# An antibody Fv against a ubiquitin-like protein, edit by edit

The starting design is an antibody Fv that sits across a helix and neighbouring strand of a ubiquitin-like protein from *Glarea lozoyensis*. Every structure and binding outcome here comes from prediction, not measurement.

Target: MSDNEMSPEEEKPKIDNTILIRLKNQSAQESTFKIKPTTLFEKIINAYAKMHGKKVDTFRFFFDGHRLQATDTPKSLEMADGDLVDVFLEQTGGGC

Starting design: VH: EVQLLESGGGLVQPGGSLRLSCAASGFTFSDYNMAWVRQAPGKGLEWVSLLNDEGILKYYADSVKGRFTISRDNSKNTLFLQMNRLRVEDTAVYFCVRGHPDTFTTIDLWGRGTLVTVSS VL: DIQMTQSPSTLSASVGDRVTMTCRASQTFDITVAWYQQKPGKAPKLLIYQNSNLASGIPSRFSGSGSGTEFTLTISSLQPDDVATYYCQQISYDLTFGLGTKVEIK

This is the structural model for those sequences.
Amino acid sequence: MSDNEMSPEEEKPKIDNTILIRLKNQSAQESTFKIKPTTLFEKIINAYAKMHGKKVDTFRFFFDGHRLQATDTPKSLEMADGDLVDVFLEQTGGGC
Amino acid sequence: EVQLLESGGGLVQPGGSLRLSCAASGFTFSDYNMAWVRQAPGKGLEWVSLLNDEGILKYYADSVKGRFTISRDNSKNTLFLQMNRLRVEDTAVYFCVRGHPDTFTTIDLWGRGTLVTVSS
Amino acid sequence: DIQMTQSPSTLSASVGDRVTMTCRASQTFDITVAWYQQKPGKAPKLLIYQNSNLASGIPSRFSGSGSGTEFTLTISSLQPDDVATYYCQQISYDLTFGLGTKVEIK
Repeated sequence: MSDNEMSPEEEKPKIDNTILIRLKNQSAQESTFKIKPTTLFEKIINAYAKMHGKKVDTFRFFFDGHRLQATDTPKSLEMADGDLVDVFLEQTGGGC
Repeated sequence: EVQLLESGGGLVQPGGSLRLSCAASGFTFSDYNMAWVRQAPGKGLEWVSLLNDEGILKYYADSVKGRFTISRDNSKNTLFLQMNRLRVEDTAVYFCVRGHPDTFTTIDLWGRGTLVTVSS
Repeated sequence: DIQMTQSPSTLSASVGDRVTMTCRASQTFDITVAWYQQKPGKAPKLLIYQNSNLASGIPSRFSGSGSGTEFTLTISSLQPDDVATYYCQQISYDLTFGLGTKVEIK
């Protein structure tokens, strides 16, 4: 009867619990973020760019076909644990 | 005296678990990305897992996904690797490593390593 | 699956020789690499970062070059202290190491 509410060692987290978000780039490499659903996506963008030694505007992030903004949150995007975000390189103009 | 000191290696049977620890000293630990790199006897270097300075962005090699968990405690200057469902091919020296401050993914400091042997 | 191919796997040369080893990535987008030196029984140490920048304390006879998917490490005048295995590493996205080039003195 209480399958959705309780299991012995699998206490469901409260609404402010963390979720895992998977990031996958075009070479199929994955990483994960563990964040609260209320955290601004800016944190993910900044941490990802910093980890790769790149400027914050180097990458584009997409969820469900839509480009993510720094002001989005997992909650505002209705993301679930384990949801996938695609990461692409920003196109640079003028290079040769 | 900037250093990284690994501990927790040893002999374990296949299917077993080990928890590696890495004590950092001589630098501001919370400013750095950290990682684990392993080297099987007589073989090359293989990255295992990478963790950002805040401990929220994690990377795992395909060979260890779902079995290993990287974590850190910045208040104790310690990096961890929880290794579950160990296999013989996980036998290696495991190095704790620090990311270079300018590139964040380049390794500028290596620990001495701790040996993990998975054998029946 | 990204691979870093190092060649040659073993390089034998005389003291004073100029030696060059290469590292090639299998993917089609540009990467940056680092190079490490590992002597037997020791942890590796950083030689070169971001393709061509010499790490602190590394002799100037070491240099790195290349861009895109192909990179080289050069020792302008091989010394006995340079006997080691050299690894390249992709540092852009997945941190893959090459299999190494072992350098020996004849």

H: and L: mark the binder's heavy and light chains, and unprefixed residues are the target's. Numbering is sequential along each chain.

CDR-H2 lies along the strand, where H:I56 and H:K58 pair backbone to backbone with K34 and T32. H:I56 and H:L57 cover F33. On the helix, H:N33, H:L50, H:L57, H:Y59 and H:F104 surround M51, while H:D53 and H:E54 form salt bridges with K50 and K43. In CDR-L3, L:Y93 rests against H52 and F59, and L:D94 against Q29. This design is the first incumbent, the best so far, on which edits are made and judged.

## Trial 1: H:D53L + H:E54K

H:D53L + H:E54K weakens the modelled interaction. The variant cannot be placed reliably, but charge is a likely cause: the acids facing K50 and K43 disappear, and a lysine arrives where K43 could repel it.

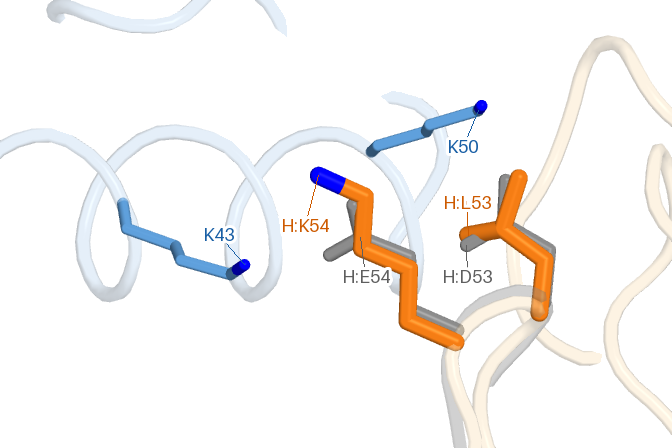
H:D53L + H:E54K overlaid on the incumbent's pose near K43 and K50, with old side chains gray, new ones orange and target residues blue. The close-ups each come from a single predicted structure, whose polar contacts are dashed; the description keeps to bonds found in a majority of the models.

## Trial 2: H:L57T

With H:L57T, the modelled interaction gets weaker. Leucine nestles against F33, Y48 and M51, whereas the variant has no dependable pose. Threonine, polar and branched near the backbone, may fit this hydrophobic patch poorly.

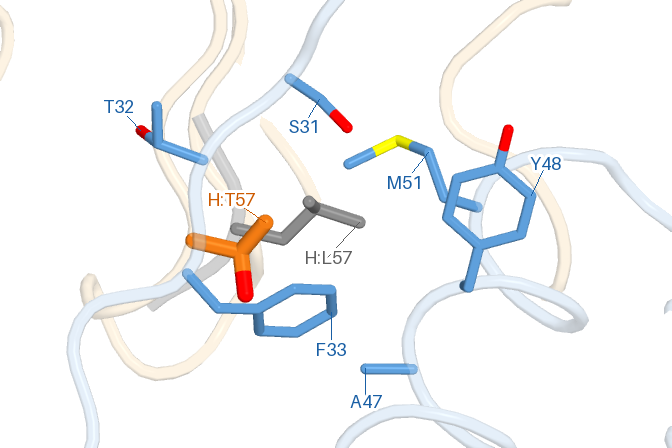
H:L57T overlaid on the incumbent's pose near F33, Y48 and M51.

## Trial 3: H:L57G

H:L57G leaves the modelled interaction about the same, so the incumbent stays. Glycine only grazes the patch, but H:T105 and L:Y93 gain contacts with H52, and L:D94 with S27, perhaps compensating. An ill-suited side chain can apparently cost more here than none.

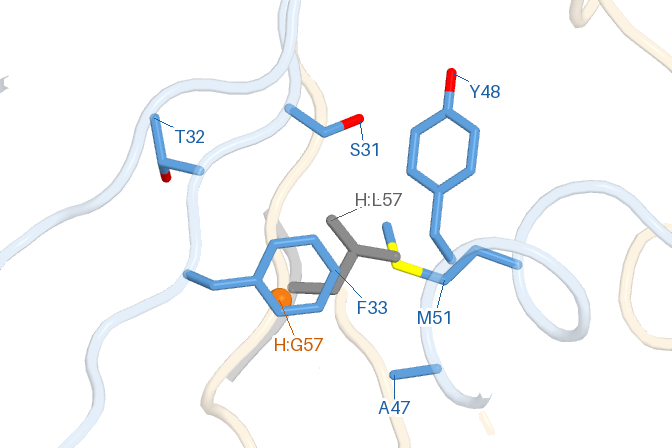
H:L57G beside T32, F33 and M51.

## Trial 4: H:L57Y + H:T105R

The modelled interaction weakens under H:L57Y + H:T105R. No trustworthy pose emerges. Tyrosine might crowd leucine's site, or arginine might be awkward where threonine brushed M51; the trial cannot separate them.

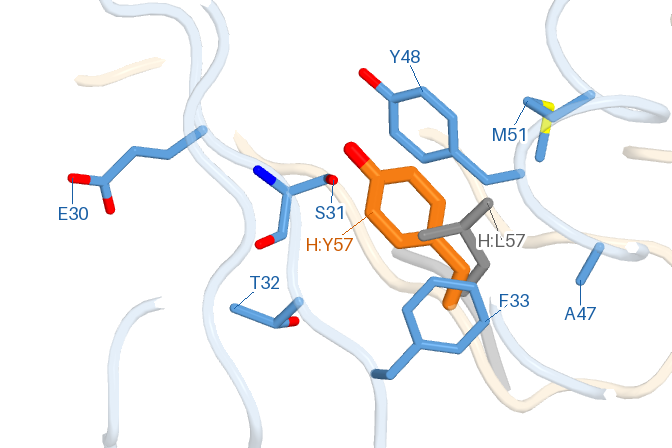
H:L57Y overlaid on the incumbent's pose near F33, Y48 and M51.

## Trial 5: H:N52V + H:T103I + L:Y93L

Together, H:N52V + H:T103I + L:Y93L give a weaker modelled interaction. The original heavy-chain residues only skim the target, so losing the aromatic ring against H52 and F59 is a plausible cause. With combined edits and an uncertain pose, that remains a guess.

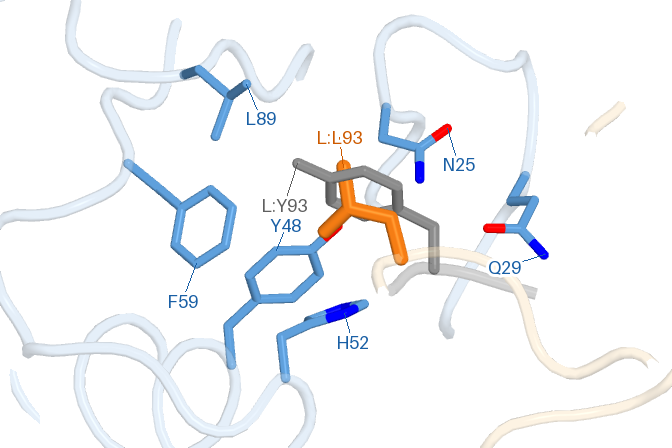
L:Y93L beside H52, F59 and L89.

## Trial 6: H:T105G

H:T105G makes little difference to the modelled interaction and is not kept. A glancing contact with M51 disappears and the pose shifts, suggesting that threonine contributes little in this incumbent.

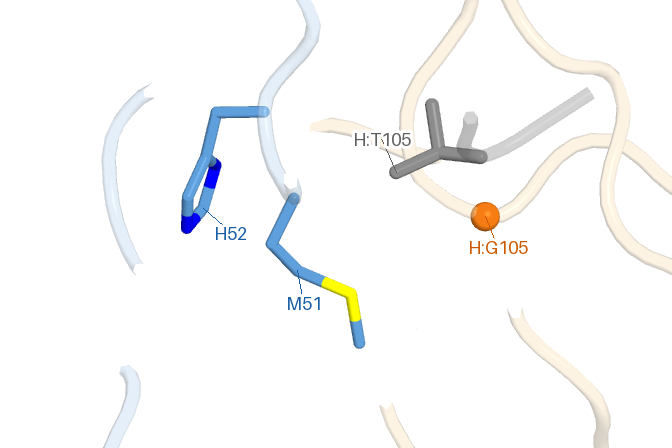
H:T105G beside M51 and H52.

## Trial 7: L:I91T + L:S92G

With L:I91T + L:S92G, the modelled interaction gets stronger, and both edits carry forward. Before and after, L:91 has no stable target contact and L:92 only brushes H52. The gains lie elsewhere: L:D1 pairs with the S27 backbone, L:F29 meets Q26, and L:Y93 makes a backbone hydrogen bond with N25. Smaller residues, including flexible glycine, may let the light chain settle closer.

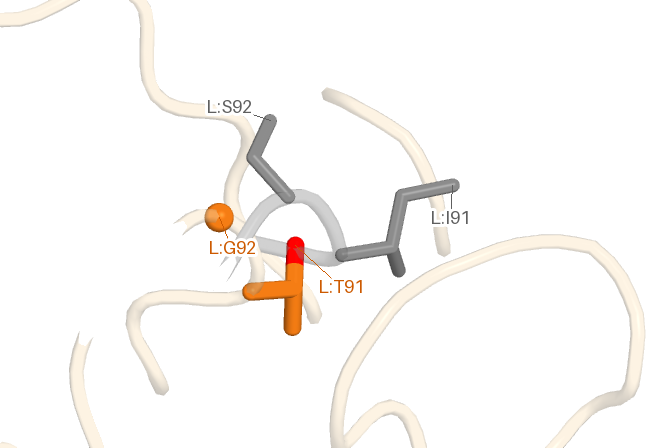
L:I91T + L:S92G, with no target residue near enough to draw.

## Trial 8: H:K58F

H:K58F makes the modelled interaction much stronger and joins the incumbent. Backbone pairing with T32 persists, so the local contacts do not explain the gain. Farther away, H:Y59 loses its packing against M51, while L:D94 gains hydrogen bonds to N25 and S27, and L:L95 a backbone bond with Q29. Removing a positive charge near K34 may help the Fv seat itself.

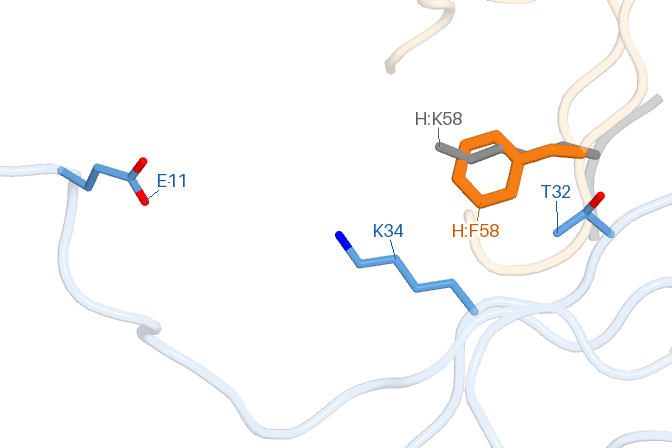
H:K58F beside E11, T32 and K34.

## Trial 9: H:F104Y

After H:F104Y, the modelled interaction is essentially unchanged, and the incumbent stands. Phenylalanine presses against M51 and H52, whereas tyrosine only skims K50 and M51. New packing between H:T105 and M51 may offset the loss.

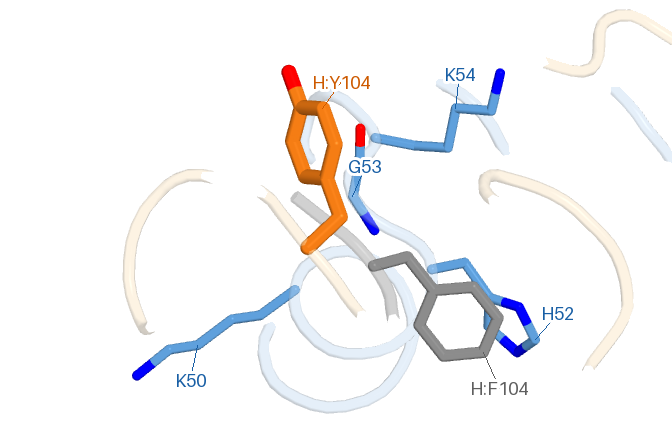
H:F104Y near K50 and H52, with the old binder overlaid on the new pose.

## Trial 10: H:N33A + H:F104Y + L:T32L

H:N33A + H:F104Y + L:T32L strengthens the modelled interaction, and this variant becomes the incumbent. Tyrosine now lies against A47, K50 and M51 and pairs with the K50 backbone. H:A33 gives up asparagine's contact with M51, while L:L32 newly reaches K54, whose long side chain offers nonpolar surface. H:P101 gains a backbone bond with K50 as H:D53 loses its salt bridge.

Since tyrosine alone was neutral, alanine may be making room for it, but no single edit can take the credit.

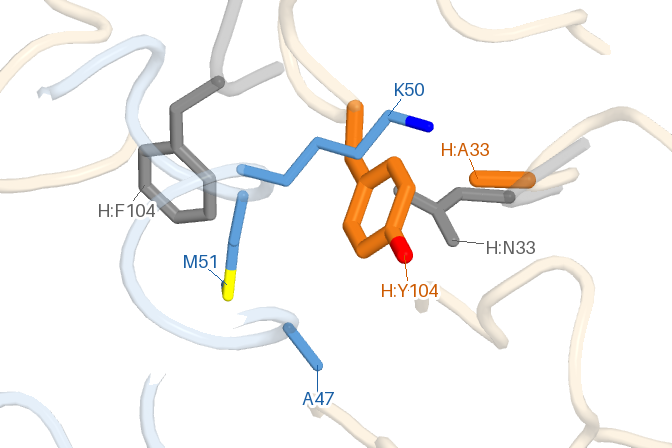
H:N33A + H:F104Y near A47, K50 and M51, with the old binder overlaid on the new pose.

## Trial 11: H:L57V + H:T103I

The modelled interaction becomes much weaker with H:L57V + H:T103I. Isoleucine keeps threonine's contacts with H52 and G53, but valine loses leucine's close fit against F33, A47 and M51. The pose shifts, and the H:I56 and H:F58 backbone pairings break. Valine branches near the backbone as threonine does, so that shape may be unwelcome at H:57, although the edit is not isolated.

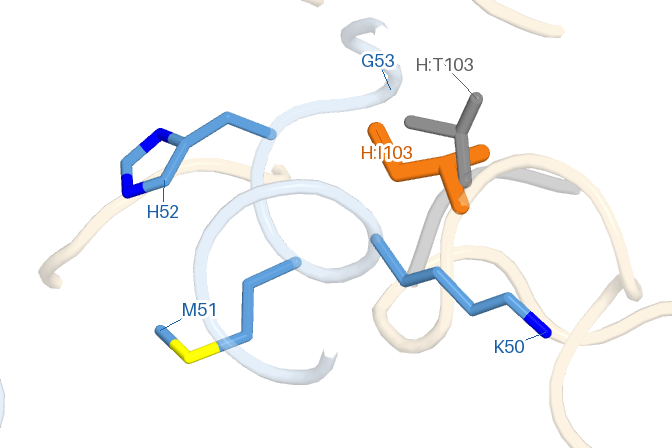
H:T103I beside H52 and G53.

## Trial 12: H:Y59Q

H:Y59Q yields a weaker modelled interaction. Glutamine hydrogen-bonds to Q29, S31 and the E30 backbone, but lacks tyrosine's contact with M51. CDR-H3 also rearranges its bonds to the helix. Polar groups must shed water to pair, so the new bonds may not repay the lost aromatic packing.

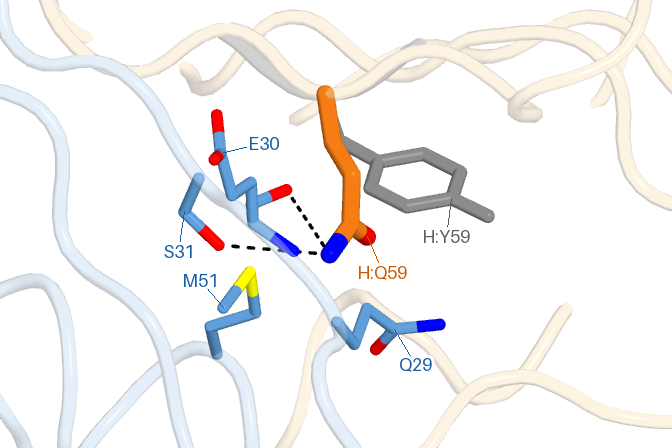
H:Y59Q beside Q29, E30, S31 and M51.

## Trial 13: H:I56Q + L:D30E

Under H:I56Q + L:D30E, the modelled interaction weakens sharply. Glutamine keeps the K34 backbone pairing but loses I35. Glutamate keeps the K54 salt bridge but no longer fits against K54 and L89. Either loss of packing could matter, even with the polar links preserved.

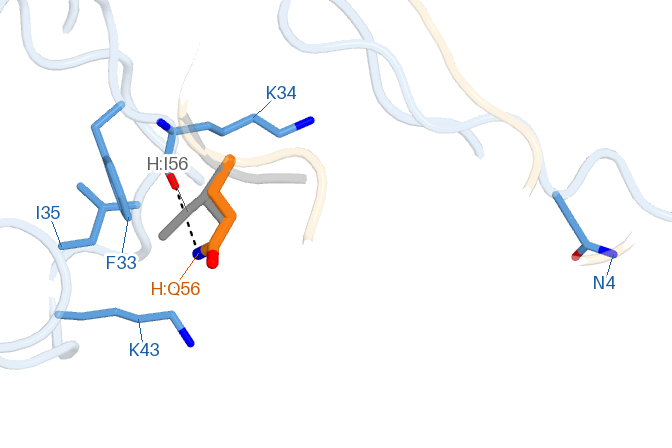
H:I56Q beside F33, K34, I35 and K43.

## Trial 14: L:Y93F

The modelled interaction holds roughly steady with L:Y93F, and tyrosine stays. Phenylalanine loses the hydrogen bonds to Q26 but retains the backbone bond with N25 and packing against N25, S27 and L89. The hydroxyl appears dispensable.

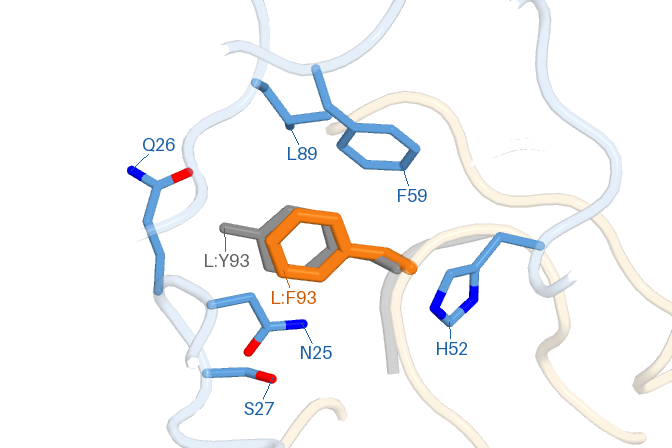
L:Y93F beside N25, Q26, S27 and L89.

## Trial 15: H:T105R + L:D94E

H:T105R + L:D94E greatly weakens the modelled interaction. In this incumbent, H:T105 hydrogen-bonds to the M51 backbone; arginine gives that up and bonds to H52. Glutamate, longer than aspartate, loses the bonds to N25 and S27. Both sites may need a short reach, though their effects cannot be separated.

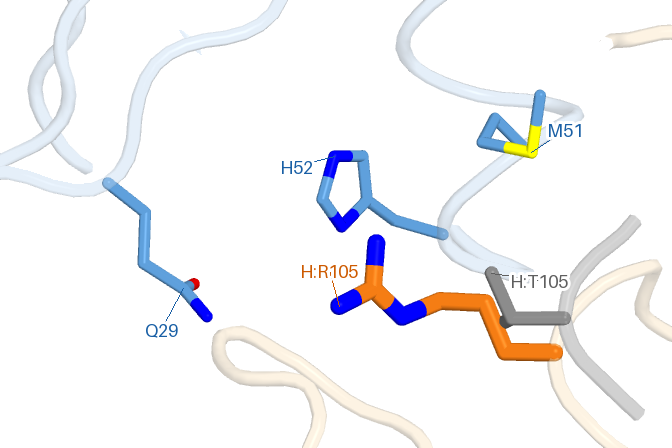
H:T105R beside Q29, M51 and H52.

## Trial 16: H:G55F + H:F58T + H:Y59R

A much weaker modelled interaction follows H:G55F + H:F58T + H:Y59R. The edits add bulk where glycine made no lasting contact and remove rings lying against K34, Q29 and M51. Without a reliable pose, the cause stays unresolved.

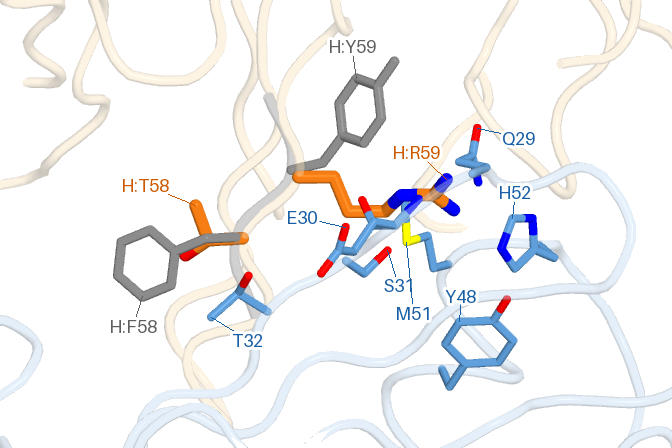
H:F58T + H:Y59R overlaid on the incumbent's pose near Q29, T32 and M51.

## Trial 17: L:Q50Y

L:Q50Y leaves the modelled interaction much as it was and is not adopted. Tyrosine rests on G53, which glutamine only grazed, but L:T91 loses its backbone bond with H52. The changes may cancel.

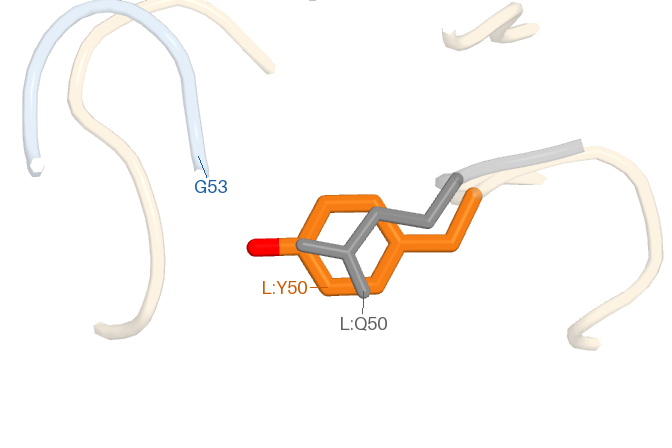
L:Q50Y beside G53.

## Trial 18: H:G55E + H:Y59P

With H:G55E + H:Y59P, the modelled interaction gets far weaker. Glutamate gains salt bridges to K36 and K43, yet proline contacts T32 in place of Q29 and M51. The pose shifts, and H:L57 leaves F33 and A47. Proline's constrained backbone may distort the strand, or replacing glycine may strain the loop.

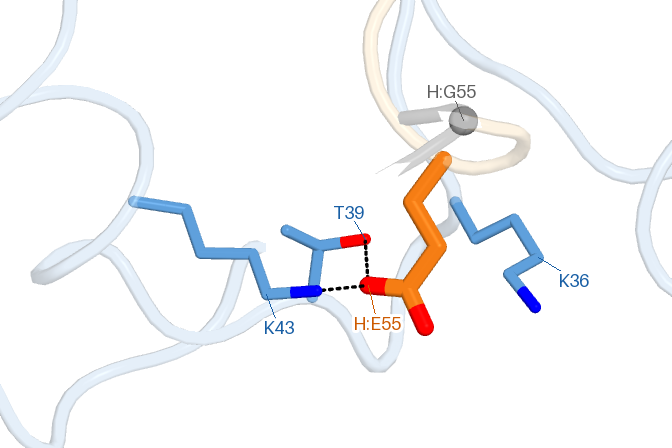
H:G55E near K36, T39 and K43, with the old binder overlaid on the new pose.

## The final design

The best design comes from trial 10 and carries H:N33A + H:K58F + H:F104Y + L:T32L + L:I91T + L:S92G. Its modelled interaction is much stronger than the start's, and its interface is confidently predicted.

Final design: VH: EVQLLESGGGLVQPGGSLRLSCAASGFTFSDYAMAWVRQAPGKGLEWVSLLNDEGILFYYADSVKGRFTISRDNSKNTLFLQMNRLRVEDTAVYFCVRGHPDTYTTIDLWGRGTLVTVSS VL: DIQMTQSPSTLSASVGDRVTMTCRASQTFDILVAWYQQKPGKAPKLLIYQNSNLASGIPSRFSGSGSGTEFTLTISSLQPDDVATYYCQQTGYDLTFGLGTKVEIK

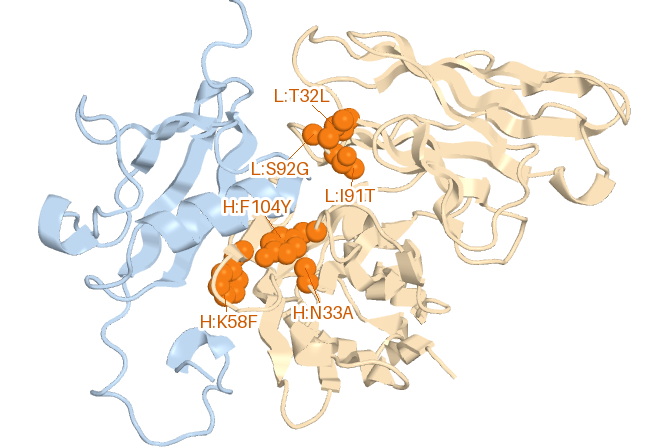
The final complex, with the target pale blue, the binder pale orange and the edited side chains as orange spheres.

## What this target wants from a binder

Along the strand, the predictions favor CDR-H2 backbone pairing with T32 and K34, supported by aliphatic H:I56 and H:L57 over F33 and aromatic rings at H:58 and H:59. Glycine is tolerated at H:57 in the starting design.

On the helix, they favor H:Y104 against M51, in combination with H:A33 and L:L32, and short, polar H:T105 at the M51 backbone. Acidic H:E54 and L:D30 complement K43 and K54.

Around N25 to Q29, they favor an aromatic L:93 and a short acid at L:94, with small residues at L:91 and L:92 apparently helping indirectly.

The predictions argue against branching near the backbone at H:57, losing the ring at H:59 and, more tentatively, reversing the charge facing K43 or lengthening well-placed polar side chains. Extra hydrogen bonds and salt bridges are a poor predicted trade when they cost the packing around F33 and M51.